Redesigning a minibinder against a Geomicrobium DUF4440 protein

The target is a DUF4440 domain-containing protein from an unclassified Geomicrobium.

Target sequence: MEEVWQAVEAFRKDMNSGDVERINAWVSDAFVGYFGYYDDVAYRIYNGEEYRSDNIQTFQSYEGKRVEFRYTDLKTSLRKPDELILTATIDFHLDSQLLTTVLAVEVFKKEQAGWMLYRQHMEHFA

Starting binder sequence: MTLKEFLEQGGAGGGFFQYFEELAEEDPELHQAFLRRYQERKPVYREIADKNVERLLALDDDDEEMDEAFQDFIEELEEQ

Here is the predicted structure of the unmutated complex.
Amino acid sequence: MEEVWQAVEAFRKDMNSGDVERINAWVSDAFVGYFGYYDDVAYRIYNGEEYRSDNIQTFQSYEGKRVEFRYTDLKTSLRKPDELILTATIDFHLDSQLLTTVLAVEVFKKEQAGWMLYRQHMEHFA
Amino acid sequence: MTLKEFLEQGGAGGGFFQYFEELAEEDPELHQAFLRRYQERKPVYREIADKNVERLLALDDDDEEMDEAFQDFIEELEEQ
């Protein structure tokens, strides 16, 4: 229980660092991500390699700016001792300006290397 | 440029935030409209997300069932 909370806090800290190598180290080799666009055409499905590649481009574009992902309405549930489901609203700020908000469901799974981001759904209201 | 047009040109995932960065500078009224739309939709999304979390909690260890649950969850959101 306490170990899981420490993992979630560490993940959020790495996300807010903007350090893509730290961020991508969380991504499981078995990762699958679902990017939904609530009012729009098609969601996109990413494997871990595609997600890591996308993160590289994204965080390079923010170099020199202060990145902040603010988790609100955070709920956690253990599905199993080694598997956590997290739901939250994530407010994305860049240089203190709120750019957008996503609703997220994230699954963390404890693997041999430690807790890893195993599944992620993000819903964008467009 | 609309969000749909941006996505069709290969913008996706984390690159999505670049779209909103440009929008905030170039069309702040539209940017604020997106932020307001989020507030309008948040209760519906949260209710559906909570329901699908309950489904995920009840699943076996099968990744295929988990991925089906996420796909069904997305489809339910698109119906709202």

Every structure and binding outcome here is a computed prediction, not a measurement.

Trial 1. Versus the starting binder, the G14H, F16P, E29A, N52L variant is probably the stronger binder. In helix 3, Asn52 has no steady contact, while Leu52 packs against target Val105, a plausible hydrophobic gain. In the binder's first loop, Pro16 keeps the phenylalanine's contacts with target Tyr37 and His124 and adds target Tyr38, though His14 gives up backbone hydrogen bonds to target Asp54 and Thr58. Position 29 stays off the interface. No single swap can take the credit, and all four carry forward in the new incumbent.

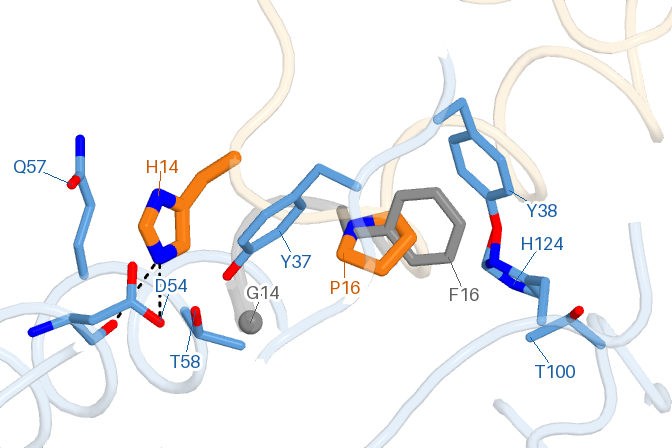
F16P and G14H near target Tyr37, Tyr38, Asp54 and His124, with old side chains gray, new ones orange and target residues blue. Each close-up shows one of several predicted models, with close polar atoms joined by dashes; the discussion ignores those that don't recur across predictions.

Trial 2. The model suggests that G13P with Y38K leaves affinity about where it was. Loop position 13 makes no steady contact either way. In helix 3, binder Tyr38 rests against target His124, Phe125 and Ala126. Lys38 instead packs against target Thr101 and hydrogen-bonds to the backbones of Thr101 and His124, so polar contacts may offset the lost ring. The incumbent stays.

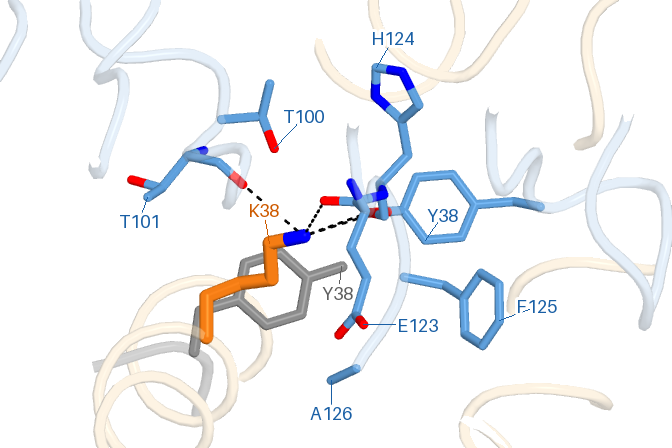
Y38K beside target Thr101, His124, Phe125 and Ala126.

Trial 3. Combining L7K, Q18F, L57Y and L59E yields a binder predicted to grip less firmly than the incumbent. Late in helix 3, Tyr57 adds a hydrogen bond to the backbone of target Leu78 but loses the leucine's hydrophobic contact with target Ile85. Glu59 keeps the backbone bond to target Arg79, Lys7 gains a salt bridge to target Asp39, and Phe18 settles against target Ser61. These additions may not repay the loss at Ile85 and binder Arg41's release of target Ala126. None is kept.

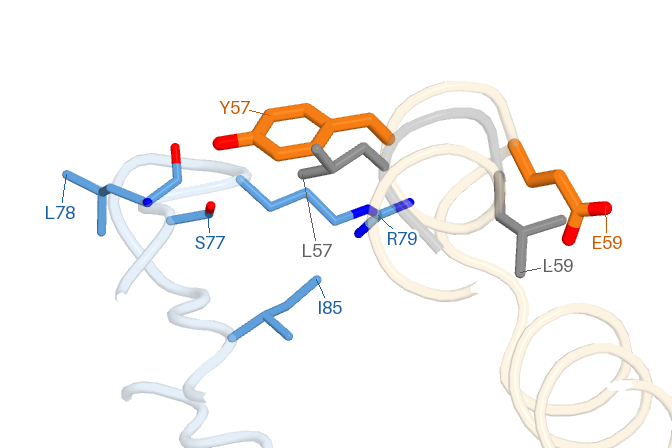
L57Y and L59E with target Ser77, Leu78, Arg79 and Ile85.

Trial 4. The F17Y, E21Q, V53A, D67N variant is predicted to be a worse binder than the incumbent. Loop residue Tyr17 reaches more of the target, adding Phe69, Val102 and His124. However, neutral Gln21 in helix 2 loses the salt bridge to target Lys65. In helix 4, Asn67 reduces the salt bridge with target Arg119 to a hydrogen bond and drops the bond to target Tyr34, while little Ala53 only grazes target Ile85. Removing two paired charges is a plausible cost, and the incumbent stands.

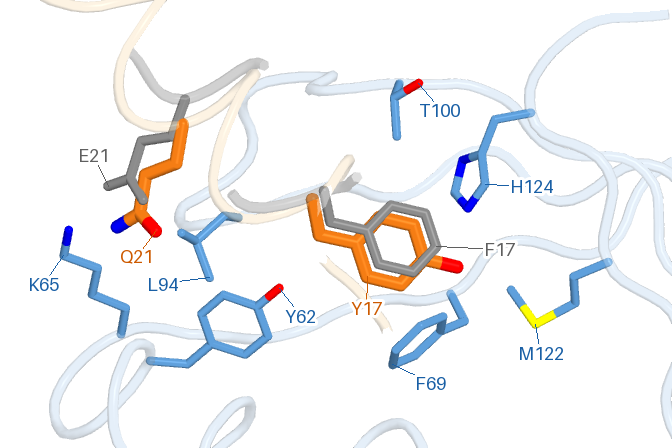
F17Y and E21Q among target Lys65, Phe69, Leu94, Thr100 and His124.

Trial 5. The predicted binding call for P16Q, Q39N, L56W and F73L is a large loss. In helix 4, Phe73 lies against target Val105 and His121, and the smaller Leu73 holds neither. Gln16 exchanges target Tyr37 and Tyr38 for Phe35, and Asn39 loses a faint contact. Trp56 spreads from target Ile85 onto Arg79, Glu83 and Val107, but that extra surface apparently cannot make up for losses elsewhere. The swaps are discarded.

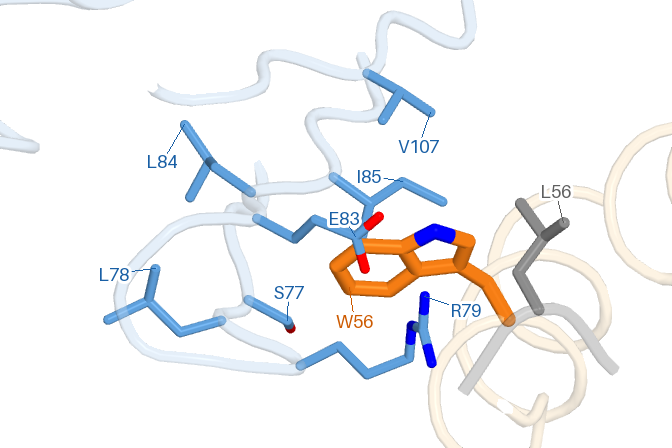
L56W with target Arg79, Glu83, Ile85 and Val107.

Trial 6. Versus the incumbent, the K51R, I74Q variant is probably the weaker binder. Position 51 in helix 3 has no steady contact with either side chain. In helix 4, Gln74 keeps target Tyr43 but trades the isoleucine's packing against target Tyr34 for a hydrogen bond to His121. Binder Arg41 also lets go of target Ala126. These mixed changes do not establish which swap is responsible, and the pair is set aside.

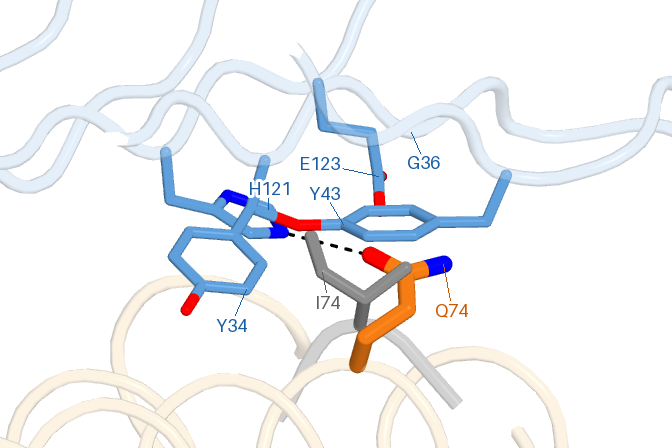
I74Q near target Tyr34, Tyr43 and His121.

Trial 7. The model suggests that G15S, R41K, R46V and Q71R together lower affinity. In helix 3, Lys41 still touches target Phe125 and picks up target Tyr38, but lacks the arginine's packing and backbone hydrogen bond at Ala126. Val46 removes a positive charge near target Lys75 yet makes no steady contact. Arg71 only brushes target Tyr34, where glutamine packs, and Ser15 remains marginal. Any relief of charge repulsion seems to be outweighed, so the incumbent stays.

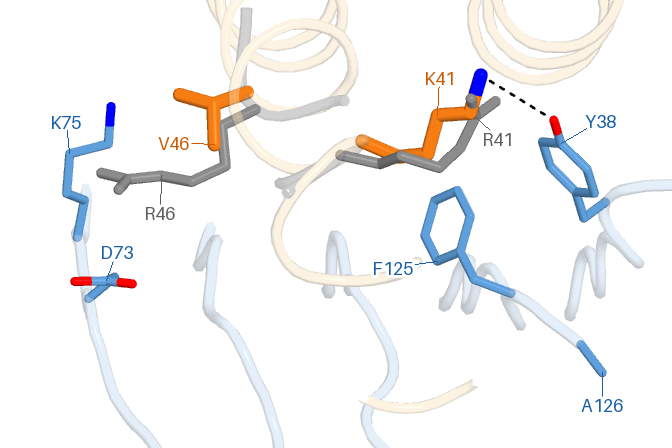
R41K and R46V with target Tyr38, Lys75, Phe125 and Ala126.

Trial 8. E5Q with M66F yields a binder expected to hold the target less firmly than the incumbent. Position 5 in helix 1 stays off the interface. Phe66 packs against target Arg79 and Val107, where methionine makes only glancing contacts. Meanwhile binder Val53 loses target Ile85 and binder Arg41 loses target Ala126. The rigid ring may disturb the seating of helix 3, though that is an inference. Neither swap is kept.

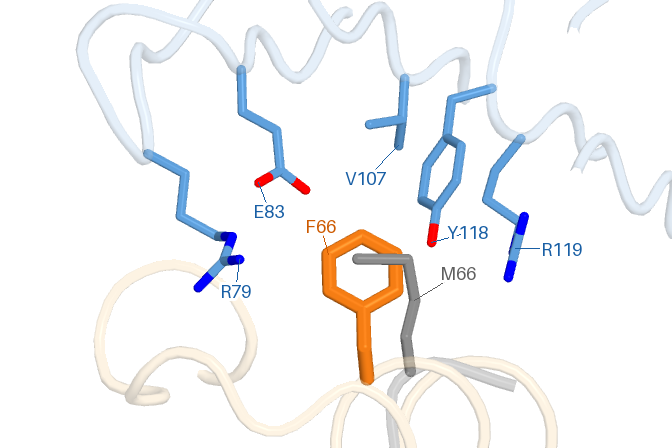
M66F beside target Arg79, Val107 and Arg119.

Trial 9. The H31V, F70S variant is predicted to be a far worse binder than the incumbent. It has no reliable docked arrangement, so only the old contacts are informative. His31 in helix 3 packs against target Leu99 and hydrogen-bonds to its backbone, a bond valine's side chain cannot make. Phe70 in helix 4 covers target Tyr34, Val105, Val107, Arg119 and His121, far more than serine could span. Either loss could matter, and both swaps are dropped.

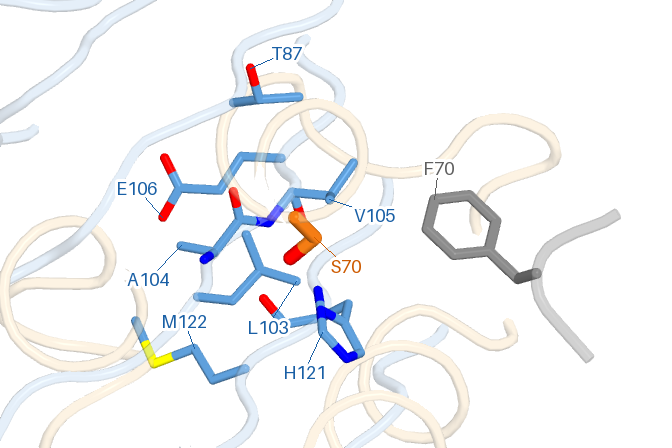
F70S, laid onto the earlier design's pose, with target Leu103, Val105 and His121.

Trial 10. The predicted binding call for F34V with I74Q is a gain. Neither phenylalanine nor valine at binder position 34, in helix 3, has a steady contact. Gln74 keeps target Tyr43 and loses target Tyr34, so the contacts do not explain the improvement. I74Q also appears in trial 6, with the opposite outcome, which suggests that the accompanying swap matters. Both swaps carry forward in the new incumbent.

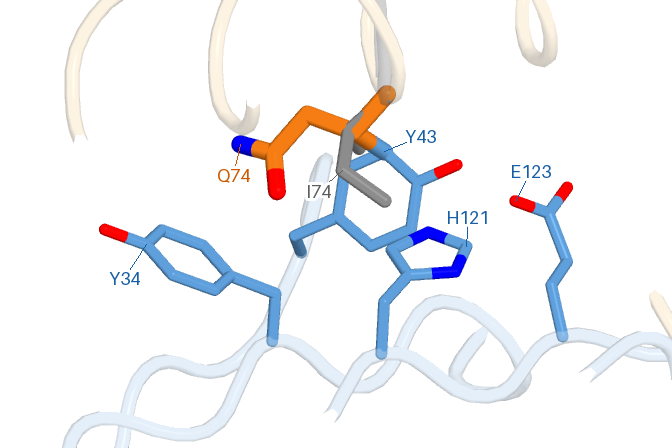
I74Q with target Tyr34, Tyr43, His121 and Glu123.

Trial 11. Versus the incumbent, the R41V, L59Q, M66R, F70T variant is probably much the weaker binder. The model cannot place it with confidence. Val41 lacks the reach and hydrogen-bond donors that arginine brings to target Ala126, and Thr70 removes the broad aromatic contact, as in trial 9. Arg66 could also be repelled by target Arg79 and Arg119. Position 59 binds through its backbone, making Gln59 a less obvious suspect. The incumbent remains.

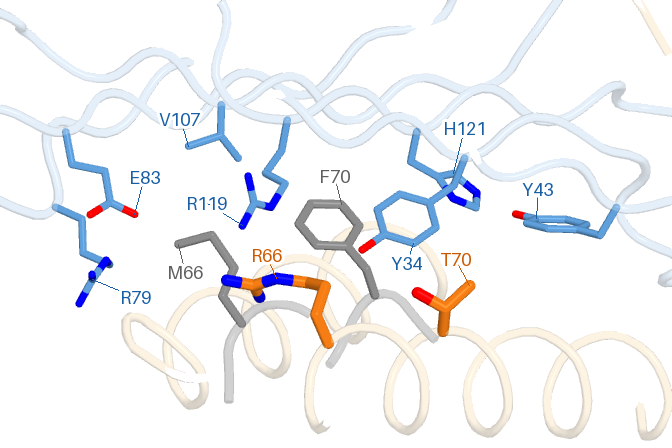
F70T and M66R among target Tyr34, Arg79, Val107, Arg119 and His121.

Trial 12. The model suggests that L59F with D67N leaves affinity far lower than before. Loop residue Phe59 preserves the backbone bond to target Arg79. Asn67 again loses the hydrogen bond to target Tyr34 and keeps only an uncharged bond to Arg119. The binder shifts, shedding contacts from its Arg41 to target Ala126 and its Ala49 to target Leu103. Together with trial 4, this suggests that position 67 needs its charge, although neither trial isolates it. The pair is dropped.

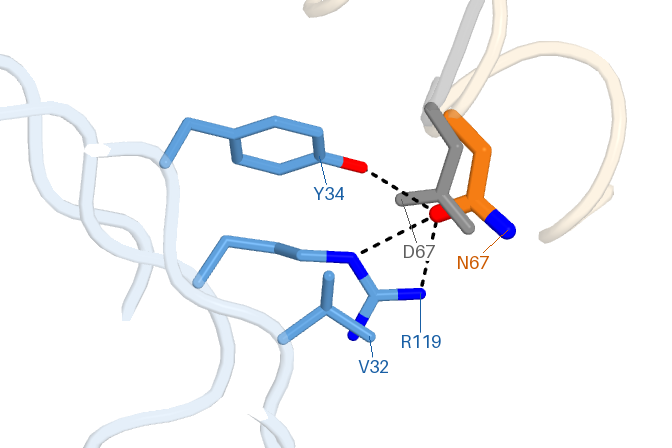
D67N beside target Val32, Tyr34 and Arg119.

Trial 13. H31L with Y38M yields a binder predicted to grip far less firmly than the incumbent. No dependable pose emerges. Leu31, like valine earlier, cannot supply histidine's hydrogen bond to the backbone of target Leu99. Met38 removes a ring that contacts target Thr101, His124, Phe125 and Ala126. Lysine is tolerated there in trial 2, so the ring alone seems dispensable, but methionine cannot offer lysine's hydrogen bonds either. Neither swap carries forward.

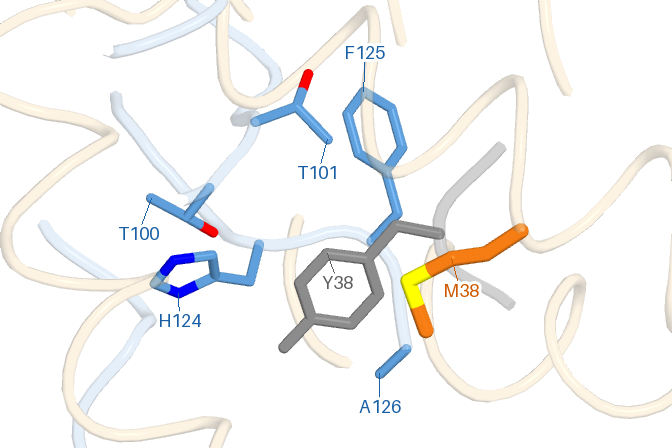
Y38M, laid onto the earlier design's pose, near target Thr101, His124, Phe125 and Ala126.

Trial 14. The L56W, L57I, D63G, F70L variant is predicted to be a worse binder than the incumbent. Leu70 retains target Tyr34 and His121 but loses Val105, Val107 and Arg119. Trp56 reaches both valines, perhaps partly filling the gap. Ile57 loses target Ile85 and only skims Ser77 and Arg79. In helix 4, Gly63 forfeits aspartate's contacts with target Tyr118 and its salt bridge to Arg119. The likely costs are both hydrophobic and electrostatic, and the incumbent stays.

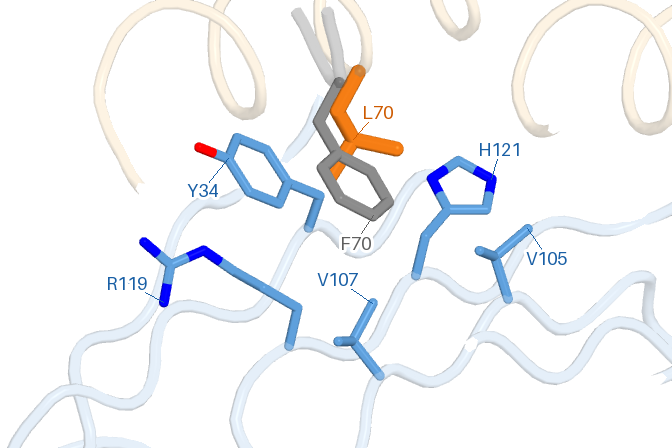
F70L with target Tyr34, Val105, Val107, Arg119 and His121.

Trial 15. The predicted binding call for G13Y, L35I, K42G and V53I is a loss. Along helix 3, Ile35 keeps target Leu98 but loses Thr100, and Gly42 gives up lysine's packing against target Thr89 and Phe125. Glycine may also loosen the helix. Ile53 fits more closely against target Ile85 and Thr87, while Tyr13 hardly meets the target. The binder moves on the surface and its Arg41 releases target Ala126, so blame is hard to assign. All four are discarded.

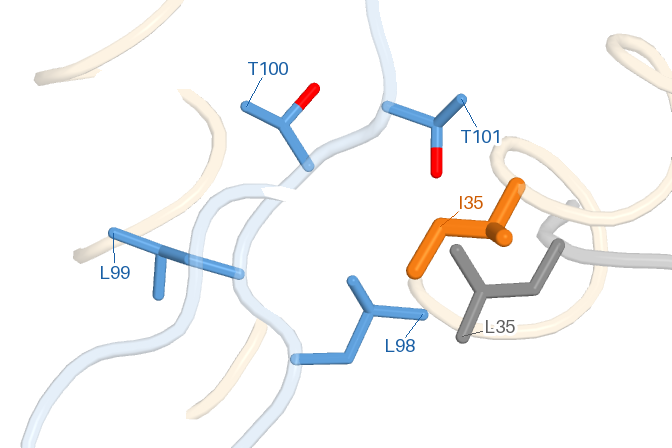
L35I beside target Leu98, Leu99, Thr100 and Thr101.

Trial 16. Versus the incumbent, the P16F, Q74I variant is probably a far weaker binder. Both swaps restore starting residues and add local packing: Phe16 against target Tyr37, Tyr38 and His124, and Ile74 against target Tyr34. Yet the pose changes, and binder Phe20, His31 and Leu35 lose packing against target His124, Leu99 and Leu98, respectively. Proline may help by restricting the loop's shape, although the double swap cannot prove that. The incumbent keeps Pro16 and Gln74.

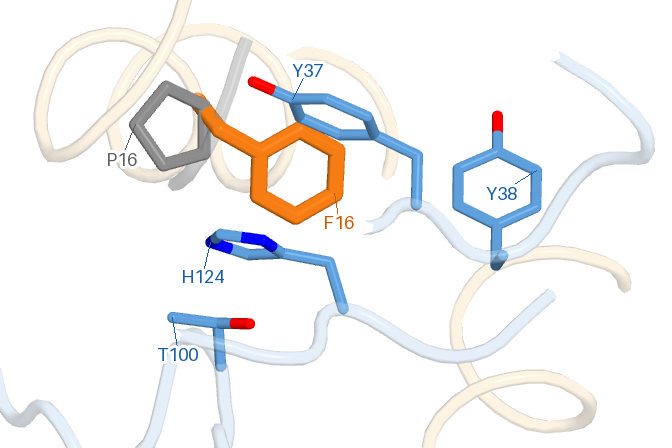
P16F near target Tyr37, Tyr38, Thr100 and His124.

Trial 17. The model suggests that L56F with F73W lowers affinity. Neither larger ring finds a new partner: Phe56 still touches target Ile85, and Trp73 still touches target Leu103, Val105 and His121. Nearby, binder Leu57 loses target Ile85, binder Phe70 loses target Val107, and binder Asp63 loses its salt bridge to target Arg119. The added bulk may displace useful neighbors. The incumbent is unchanged.

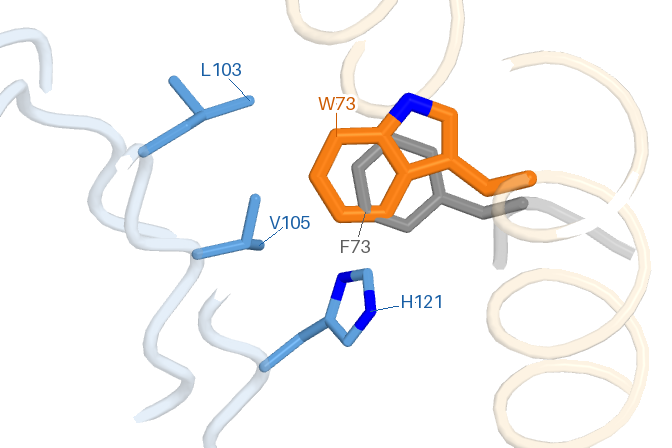
F73W against target Leu103, Val105 and His121.

Trial 18. L56Y with E75T yields a binder expected to grip less firmly than the incumbent. Tyr56 extends from target Ile85 to Arg79, Glu83 and Val107, and hydrogen-bonds to Glu83. Thr75 in helix 4 loses only a fleeting contact with target Tyr43. Binder Leu57 again comes off target Ile85, hinting that a ring at position 56 competes with its neighbor, though the contacts do not fully explain the result. Both swaps are set aside.

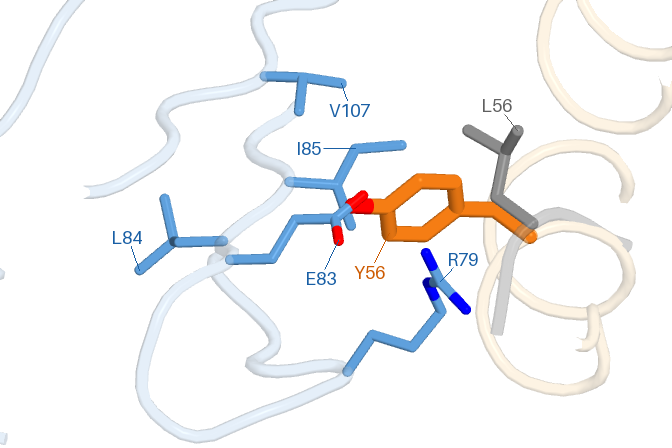
L56Y with target Arg79, Glu83, Ile85 and Val107.

Trial 19. The G10N, F17L, R46Q, M66H variant is predicted to be a far worse binder than the incumbent. Leu17 abandons phenylalanine's packing against target Phe92, Thr100 and Val102, making only a backbone bond to target Tyr62. Gln46 avoids the like charge of target Lys75 and bonds to Asp73, but loses Thr87. His66 gains a hydrogen bond to target Glu83, and Asn10 has no steady contact. The vacated hydrophobic patch is a plausible main cost, and nothing is kept.

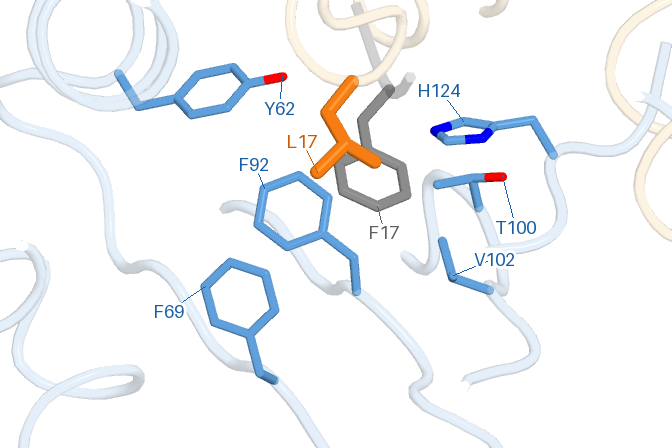
F17L among target Tyr62, Phe92, Thr100 and Val102.

The best design overall comes from trial 10 and carries G14H, F16P, E29A, F34V, N52L and I74Q. It is predicted to bind far better than the starting binder, with a confidently modeled interface.

Final binder sequence: MTLKEFLEQGGAGHGPFQYFEELAEEDPALHQAVLRRYQERKPVYREIADKLVERLLALDDDDEEMDEAFQDFQEELEEQ

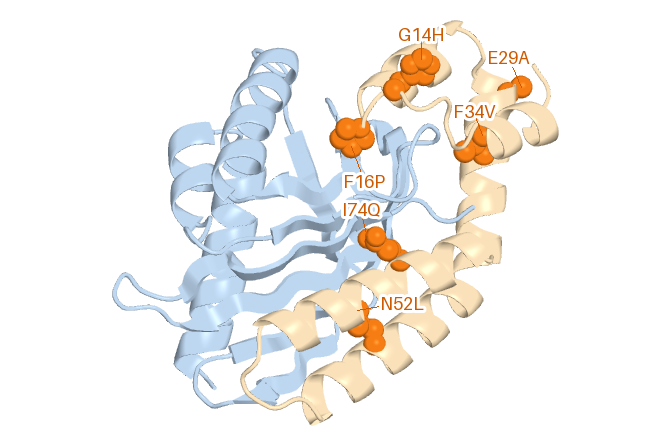
The final complex, with the target pale blue, the binder pale orange and side chains that differ from the start as orange spheres.

The predictions favor a binder that covers the hydrophobic face of the target's strands, though the grouped swaps make every single-position preference an inference. Binder Phe70 and Phe73 supply aromatic packing around target Val105 and His121, with Leu52 alongside. Binder Leu56 and Leu57 cover target Ile85, and binder Phe17 covers target Phe92, Thr100 and Val102.

Around this packing, the predictions favor specific polar partners. Acidic binder residues Glu21, Asp50, Asp61, Asp63 and Asp67 meet target Lys65, Lys75, Arg79, Lys80 and Arg119. Binder His31 bonds to the backbone of target Leu99, and binder Arg41 to that of target Ala126, a residue it loses hold of in many variants predicted to be weaker. Binder position 38 appears to accept tyrosine or a hydrogen-bonding lysine. Pro16 and Gln74 are favored as a pair, and position 59 contributes through its backbone.

The predictions argue against shrinking binder positions 17, 70 or 73, putting aliphatic residues at 31, neutralizing Asp67, or placing aromatic rings at 56. A side chain that reaches more of the target often comes with lost contacts elsewhere, so each swap is best judged by what the whole interface keeps.